Designing a minibinder against a bacterial STAS domain protein

A single tyrosine is the only aromatic residue at this site on a bacterial STAS domain-containing protein. It belongs to a mostly helical surface that mixes aliphatic side chains with asparagines and charged groups.

Target sequence: MKYHIVEEDGFCFIKVSGETRKNEAVMARGGLSPYLKEKGIKVIMDMEELGKFEPITLVGVLNGIRKEVNLLRGDLKLCSLNPKVLTYLKLNRLDEIFQVYEDREMAKRSEWMDYGKR

Starting binder, 88 residues: SEEKLAEIFRKKFDKYLKKKGLDLQKAKDLEKTADEVIEFVKEILKEPEFAKNKKLVADAAAGAVVRQGPDNQDLAELVLERLKEDFQ

This is the structural model for those sequences.
């Protein structure tokens, strides 16, 4: 997969495209970690352009990002999932672990977890 | 439906883990733990509904493993890889 990162309006947008490769989770961690530095980071992962994927490999990528974001006391949202990705998450009850929204605007407007809330 | 089969799979898998006293998050031997998961899969494939849906079963087994914890990614990939070999 290819990752396009844009910081905008206080959000970190990660747009993914292309197809999962072998060892994608390891490569993604190495490529994305430099951008996952801010405490309380708000990450939106946009999957609209995701191509062919191996489901368990994709989950490995998502879990790796979630782990990094949680260390920063941030929050991760997913959006624009195609039906095949969404079906896989639901079949394995992984939709209970990830916050999924229809698009970027819904992800932005919805409640964000505030770990350090006063 | 596929959702019902996946839910039945998860319930049976959880029961199997409890019966075996197997905690996937504390497993140190990936090869041995993968064998135990695959033993369950082979048993469940004796049921016709699951036998007709081997891809769903393989995906559900790997998904159930990684659902136990994000650090179980390597185990989940190993289980899926071995099941693909067994289904050849």
């Amino acid at each position: 997969m290819k990752y396009h990162i844009v910081e905008e309006d206080g959000f970190c947008f990660i747009k993914v495209s292309g197809e999962t490769r072998k060892n994608e989770a390891v490569m993604a961690r190495g490529g994305l970690s430099p951008y996952l530095k801010e405490k309380g980071i708000k990450v939106i992962m946009d999957m609209e352009e995701l191509g062919k994927f191996e489901p368990i490999t994709l989950v490995g990528v998502l879990n790796g990002i979630r782990k990094e974001v949680n260390l920063l006391r941030g929050d991760l949202k997913l959006c624009s999932l195609n039906p095949k990705v969404l079906t896989y998450l639901k079949l394995n009850r992984l939709d209970e672990i990830f916050q999924v929204y229809e698009d970027r605007e819904m992800a932005k407007r919805s409640e964000w977890m505030d770990y350090g809330k006063r | 439906s596929e959702e019902k089969l996946a839910e039945i799979f998860r319930k049976k898998f959880d029961k199997y883990l409890k019966k075996k006293g197997l905690d996937l998050q504390k497993a140190k031997d990936l090869e041995k733990t993968a064998d135990e998961v695959i033993e369950f899969v082979k048993e469940i494939l004796k049921e016709p509904e699951f036998a007709k849906n081997k891809k769903l079963v393989a995906d559900a087994a790997a998904g159930a493993v990684v659902r136990q914890g994000p650090d179980n990614q390597d185990l989940a990939e190993l289980v899926l890889e071995r099941l693909k070999e067994d289904f050849q």

All structures and binding outcomes described here were computational estimates, and none was measured.

At the start, the binder's helix 1 lay against target L91 and R93, helix 4 reached target I56, V59, Y88 and R93 to E96, and helix 5 also covered target I56. Each variant was built on and compared with the incumbent, the best design up to that point. Changes always refer to the binder.

1. K84L left the binder no more or less sticky in the prediction. The helix 5 lysine had formed a salt bridge with target E54, whereas leucine found no steady partner. The bridge appeared dispensable, and the change was not kept.

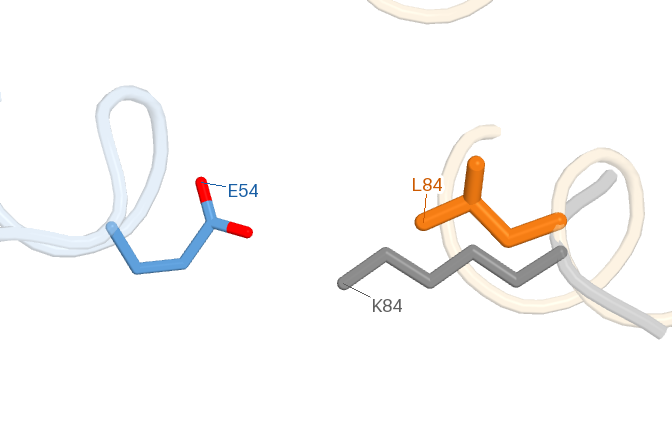
K84L beside target E54, with the old side chain gray, the new one orange and target residues blue. Dashes in these pictures mark polar contacts in a single prediction; a bond that most other predictions lack is treated as absent in the text.

2. When E7Y/V66Y was modeled, the complex was destabilized, and no reliable pose emerged. E7 in helix 1 had made no steady contact, while V66 in helix 4 had rested on target I56 and V59. Tyrosine may have been too bulky there, but neither change was tested alone.

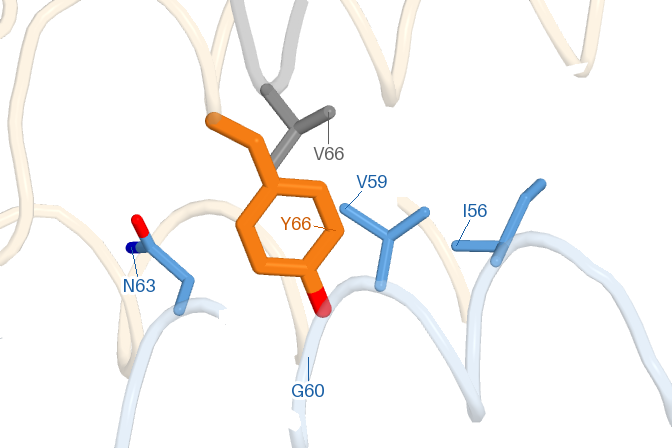
V66Y with target I56, V59, G60 and N63.

3. The K15E variant's predicted engagement remained steady. Neither side chain at this helix 1 position held onto the target, which probably explains why reversing the charge mattered so little. The incumbent stayed.

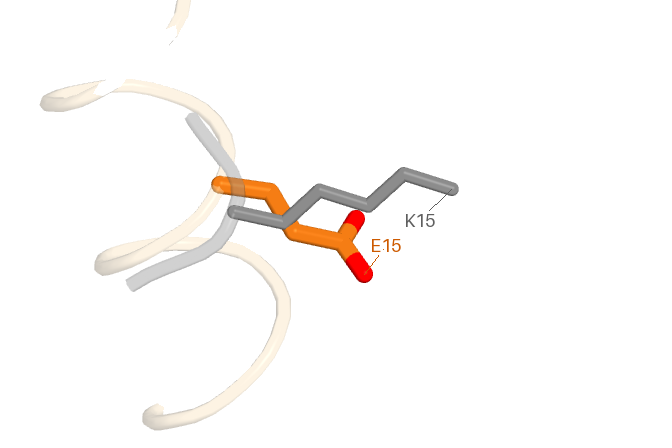
K15E, with no target residue near enough to draw.

4. With A60Y, the computed complex was about as tight as before. Like alanine, the helix 4 tyrosine only grazed target N92, and binder D59 lost its packing against target Y88. The larger ring added no useful contact and was not retained.

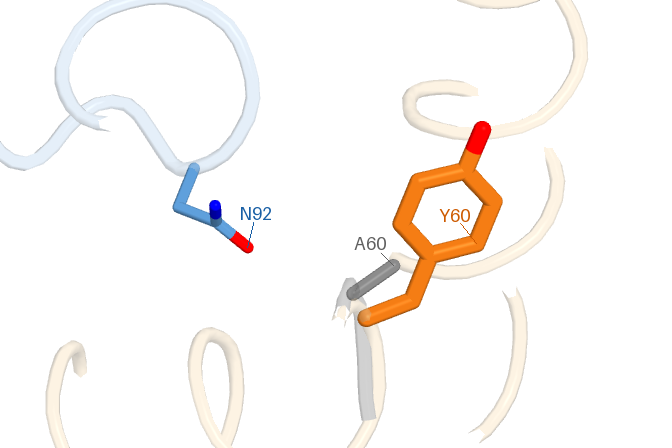
A60Y beside target N92.

5. The predicted affinity of D59V/G63H came out behind the incumbent's. In helix 4, D59 had packed against target Y88, close to the like-charged E54, and G63 had brushed target I56, Y88 and N92. The variant could not be placed with confidence. Histidine may have crowded the space glycine left, though losing the aspartate could also have mattered.

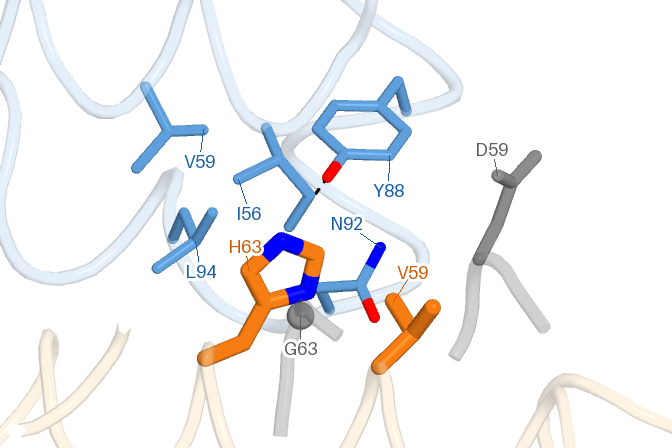
G63H and D59V with target I56, V59, Y88, N92 and L94.

6. E2V made no appreciable difference to predicted stickiness. At the start of helix 1, valine packed against target L91, which glutamate had only skimmed. The pairing was chemically sensible but perhaps too peripheral to count, and it was dropped.

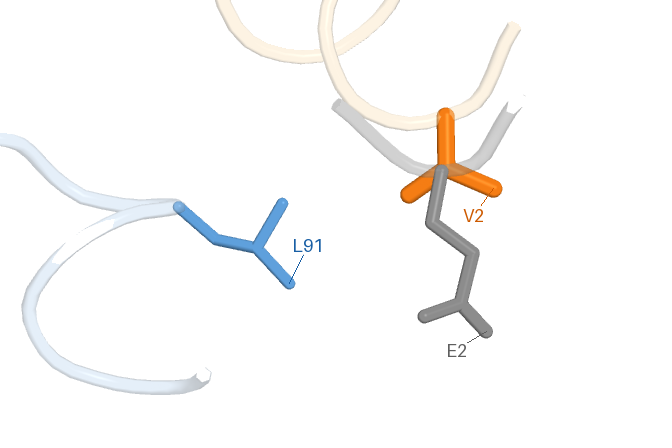
E2V beside target L91.

7. When G63A/K84L was modeled, the complex was greatly stabilized, and this variant became the incumbent. Alanine packed against target N92, where glycine had made only glancing contact, while L84 again gave up the bridge to target E54. Because K84L alone had been neutral, the gain most likely came from G63A. Its methyl group plausibly filled a small gap, and alanine also favors a helix more than glycine does.

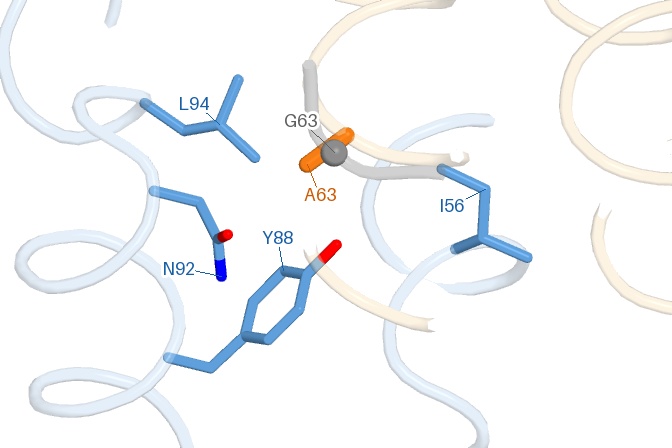
G63A with target I56, Y88, N92 and L94.

8. The K52D variant's expected engagement held steady. This helix 3 position had no lasting target contact with either charge, and the lysine stayed.

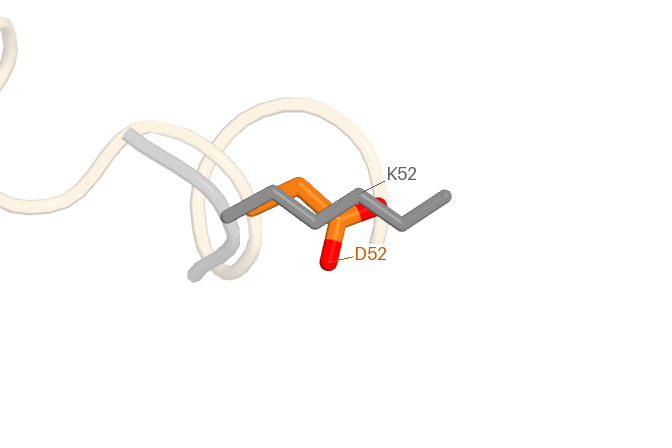
K52D, with no target residue close enough to show.

9. Introducing L78V left the modeled complex essentially as tight as the incumbent's. Neither residue at this helix 5 position engaged the target. Binder A63 picked up packing against target L94, without evident benefit, and the change was set aside.

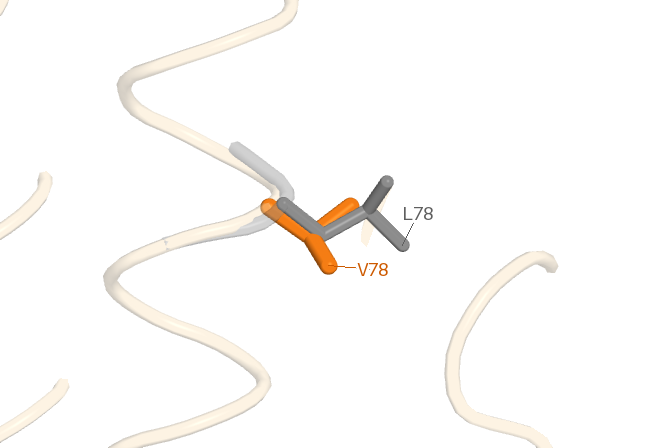
L78V, with no target residue within drawing range.

10. In predicted affinity, A63V/E77L came out far behind, with no dependable pose. A63 had sat against target N92, and E77 in helix 5 had lightly touched target I56 and T57. Together with variant 5, this suggested that position 63 had room for little more than a methyl group, although both larger residues came with a second change.

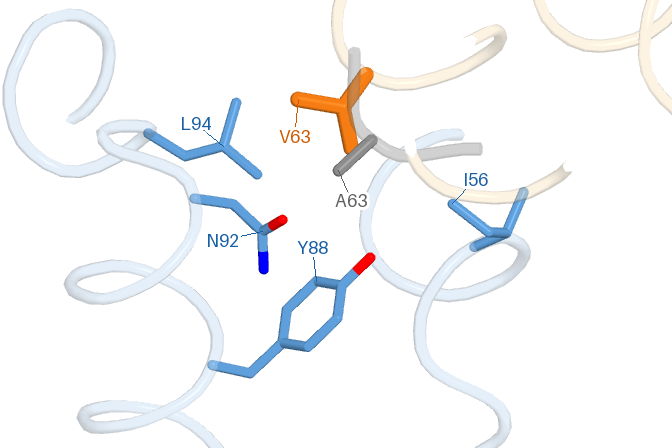
A63V with target I56, Y88, N92 and L94.

11. E2P/R10H left the binder about equally sticky in the model and was not adopted. Proline, like glutamate, just grazed target L91. In helix 1, R10 had hydrogen-bonded to the backbone of target L91 and packed against target R93, despite their shared charge. Histidine instead bonded to and packed against target N92, so one polar attachment may have replaced another.

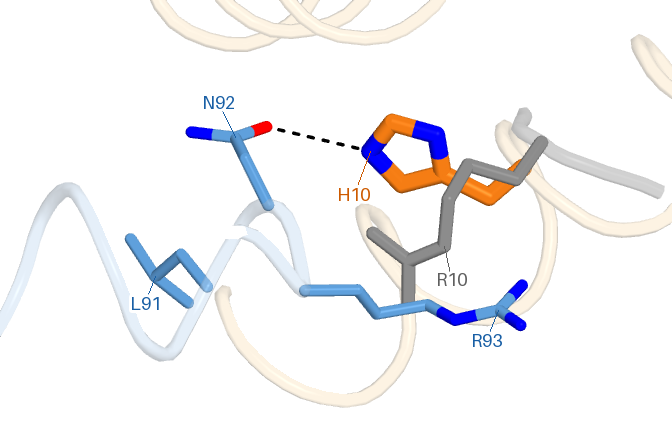
R10H with target L91, N92 and R93.

12. When Q73W was modeled, the complex was strongly stabilized, giving a new incumbent. The helix 5 glutamine had hydrogen-bonded to the backbone of target I56 and touched target G60. In a shifted pose, tryptophan lay against target N63, R66, K67 and N70. Its broad ring probably suited their amide groups and the long hydrocarbon stems of arginine and lysine. Binder V66 also moved off target I56 and onto target N63 and L94.

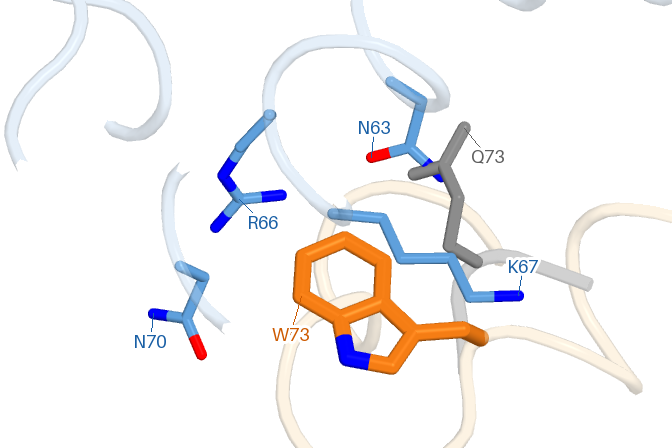
Q73W with target N63, R66, K67 and N70, the old binder laid onto the new pose.

13. The R10L variant's predicted engagement faded. Leucine could not make the hydrogen bond to the target L91 backbone, and it scarcely reached target R93. Since histidine had been tolerated in variant 11, this position seemed to need a hydrogen-bonding side chain, though not necessarily arginine.

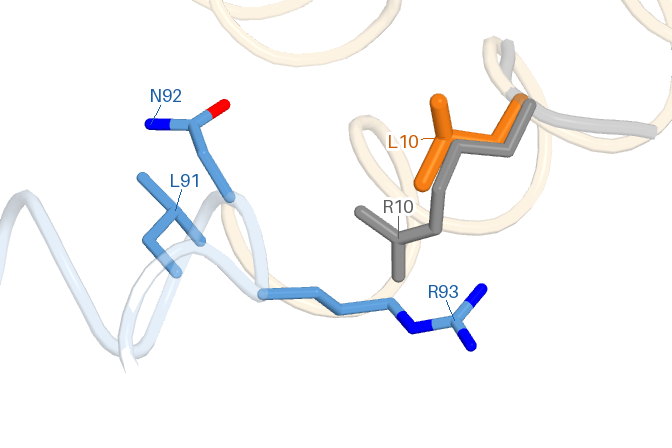
R10L with target L91, N92 and R93.

14. With A62W/L84S, the computed complex was much weaker. A62 in helix 4 and, by now, L84 had both packed against target I56. Tryptophan spread onto target V59 and G60 as well, but serine lost contact, and binder A6 and V66 came off target L91 and V59, respectively. The ring may have wedged the surfaces apart, or serine may have uncovered a hydrophobic patch; the paired changes left this unresolved.

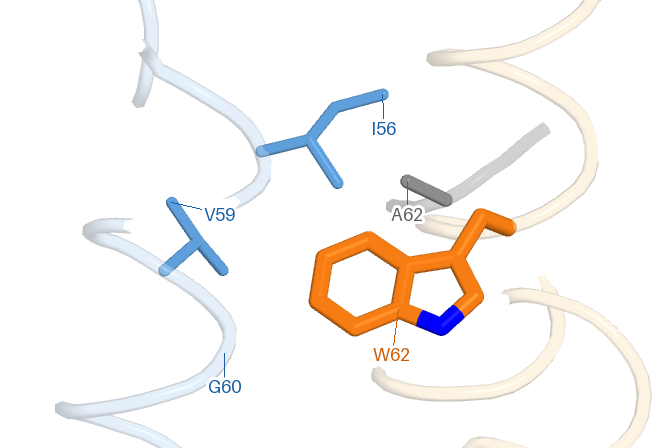
A62W with target I56, V59 and G60.

15. The modeled affinity of A6Y fell behind the incumbent's. The helix 1 tyrosine kept alanine's packing against target L91 and added target N92, while binder D59 gained a backbone hydrogen bond with target Y88. These added contacts did not explain the loss.

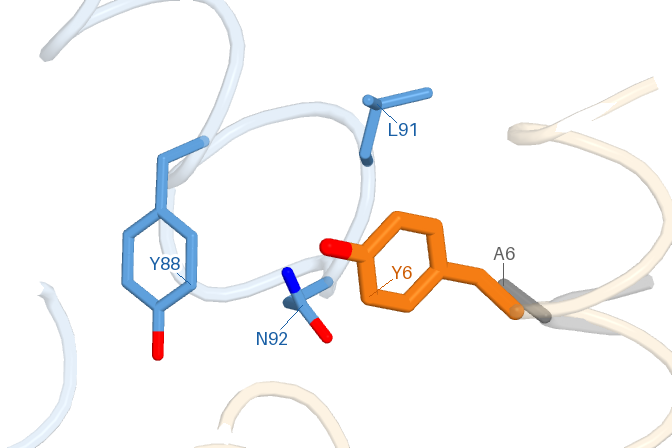
A6Y with target Y88, L91 and N92.

16. R67E rendered the binder far less sticky in the prediction. The helix 4 arginine had formed a salt bridge with target E96, hydrogen-bonded to the backbone of target R93, and packed against R93 and I97. Glutamate kept only the I97 packing and put a negative charge beside E96. Binder R10 also lost its bond to target L91. Repulsion and the lost bonds probably both contributed.

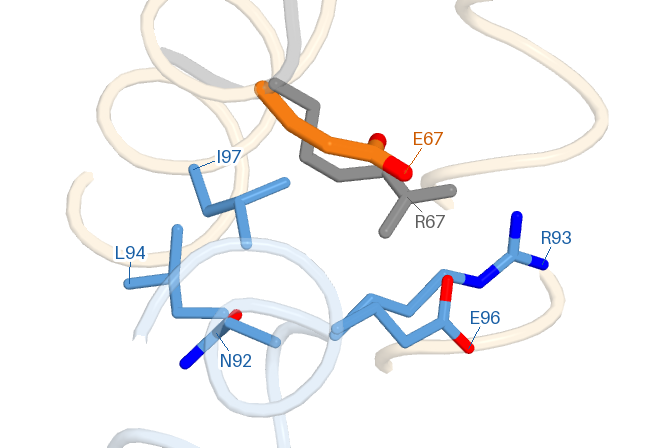
R67E with target N92, R93, L94, E96 and I97.

17. When E2D/W73Q was modeled, the complex was sharply destabilized. Aspartate only skimmed target L91, against which E2 had come to pack. Glutamine abandoned target N63, R66, K67 and N70 and returned to target I56 and G60 as the pose shifted again. This mirrored variant 12, and position 2 had tolerated other changes, so losing tryptophan was the likelier cause.

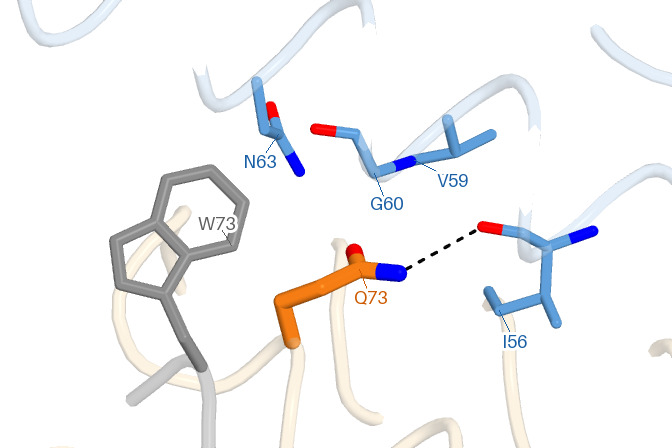
W73Q with target I56, V59, G60 and N63, the old binder laid onto the new pose.

18. The G69A variant's predicted engagement intensified, and it became the incumbent. Glycine, in the loop after helix 4, had brushed target R66, whereas alanine made no steady contact. However, binder P70 gained a backbone hydrogen bond with target R66, and binder V66 traded target V59 for I97. The benefit was probably indirect, perhaps from a less flexible loop positioning its neighbors.

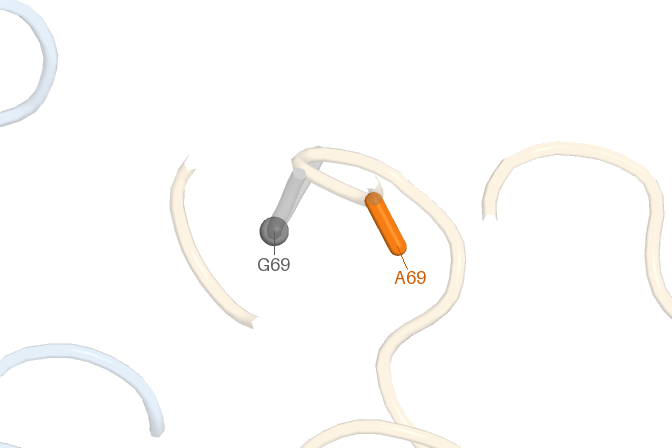
G69A, the old binder laid onto the new pose, with no target residue near enough to draw.

The best design overall carried G63A/G69A/Q73W/K84L. It was predicted to bind far better than the starting design, with a confidently modeled interface.

Final binder: SEEKLAEIFRKKFDKYLKKKGLDLQKAKDLEKTADEVIEFVKEILKEPEFAKNKKLVADAAAAAVVRQAPDNWDLAELVLERLLEDFQ

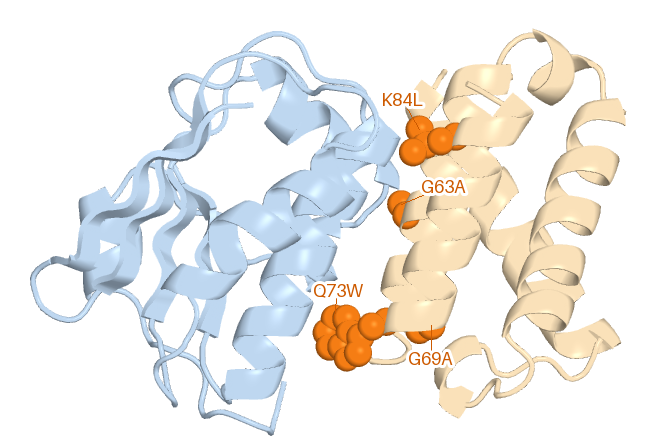
The final complex, target pale blue and binder pale orange, with side chains that differ from the start as orange spheres.

The predictions favored three main anchors on the binder: alanine at 63 against target N92 and L94, tryptophan at 73 across target N63, R66, K67 and N70, and arginine at 67 reaching target E96 and the R93 backbone. They also favored a hydrogen-bonding residue at binder position 10 and alanine in the loop at 69. Compact or aliphatic side chains completed the modeled interface, with binder A6 on target L91, V66 on target L94 and I97, and A62, L80 and L84 around target I56.

The predictions disfavored a negative charge at binder position 67, leucine at 10 and tyrosine at 6. Added bulk at 62, 63 or 66 also looked risky, although that evidence came only from paired changes. Changes at 15, 52 and 78, away from the target, made no appreciable difference.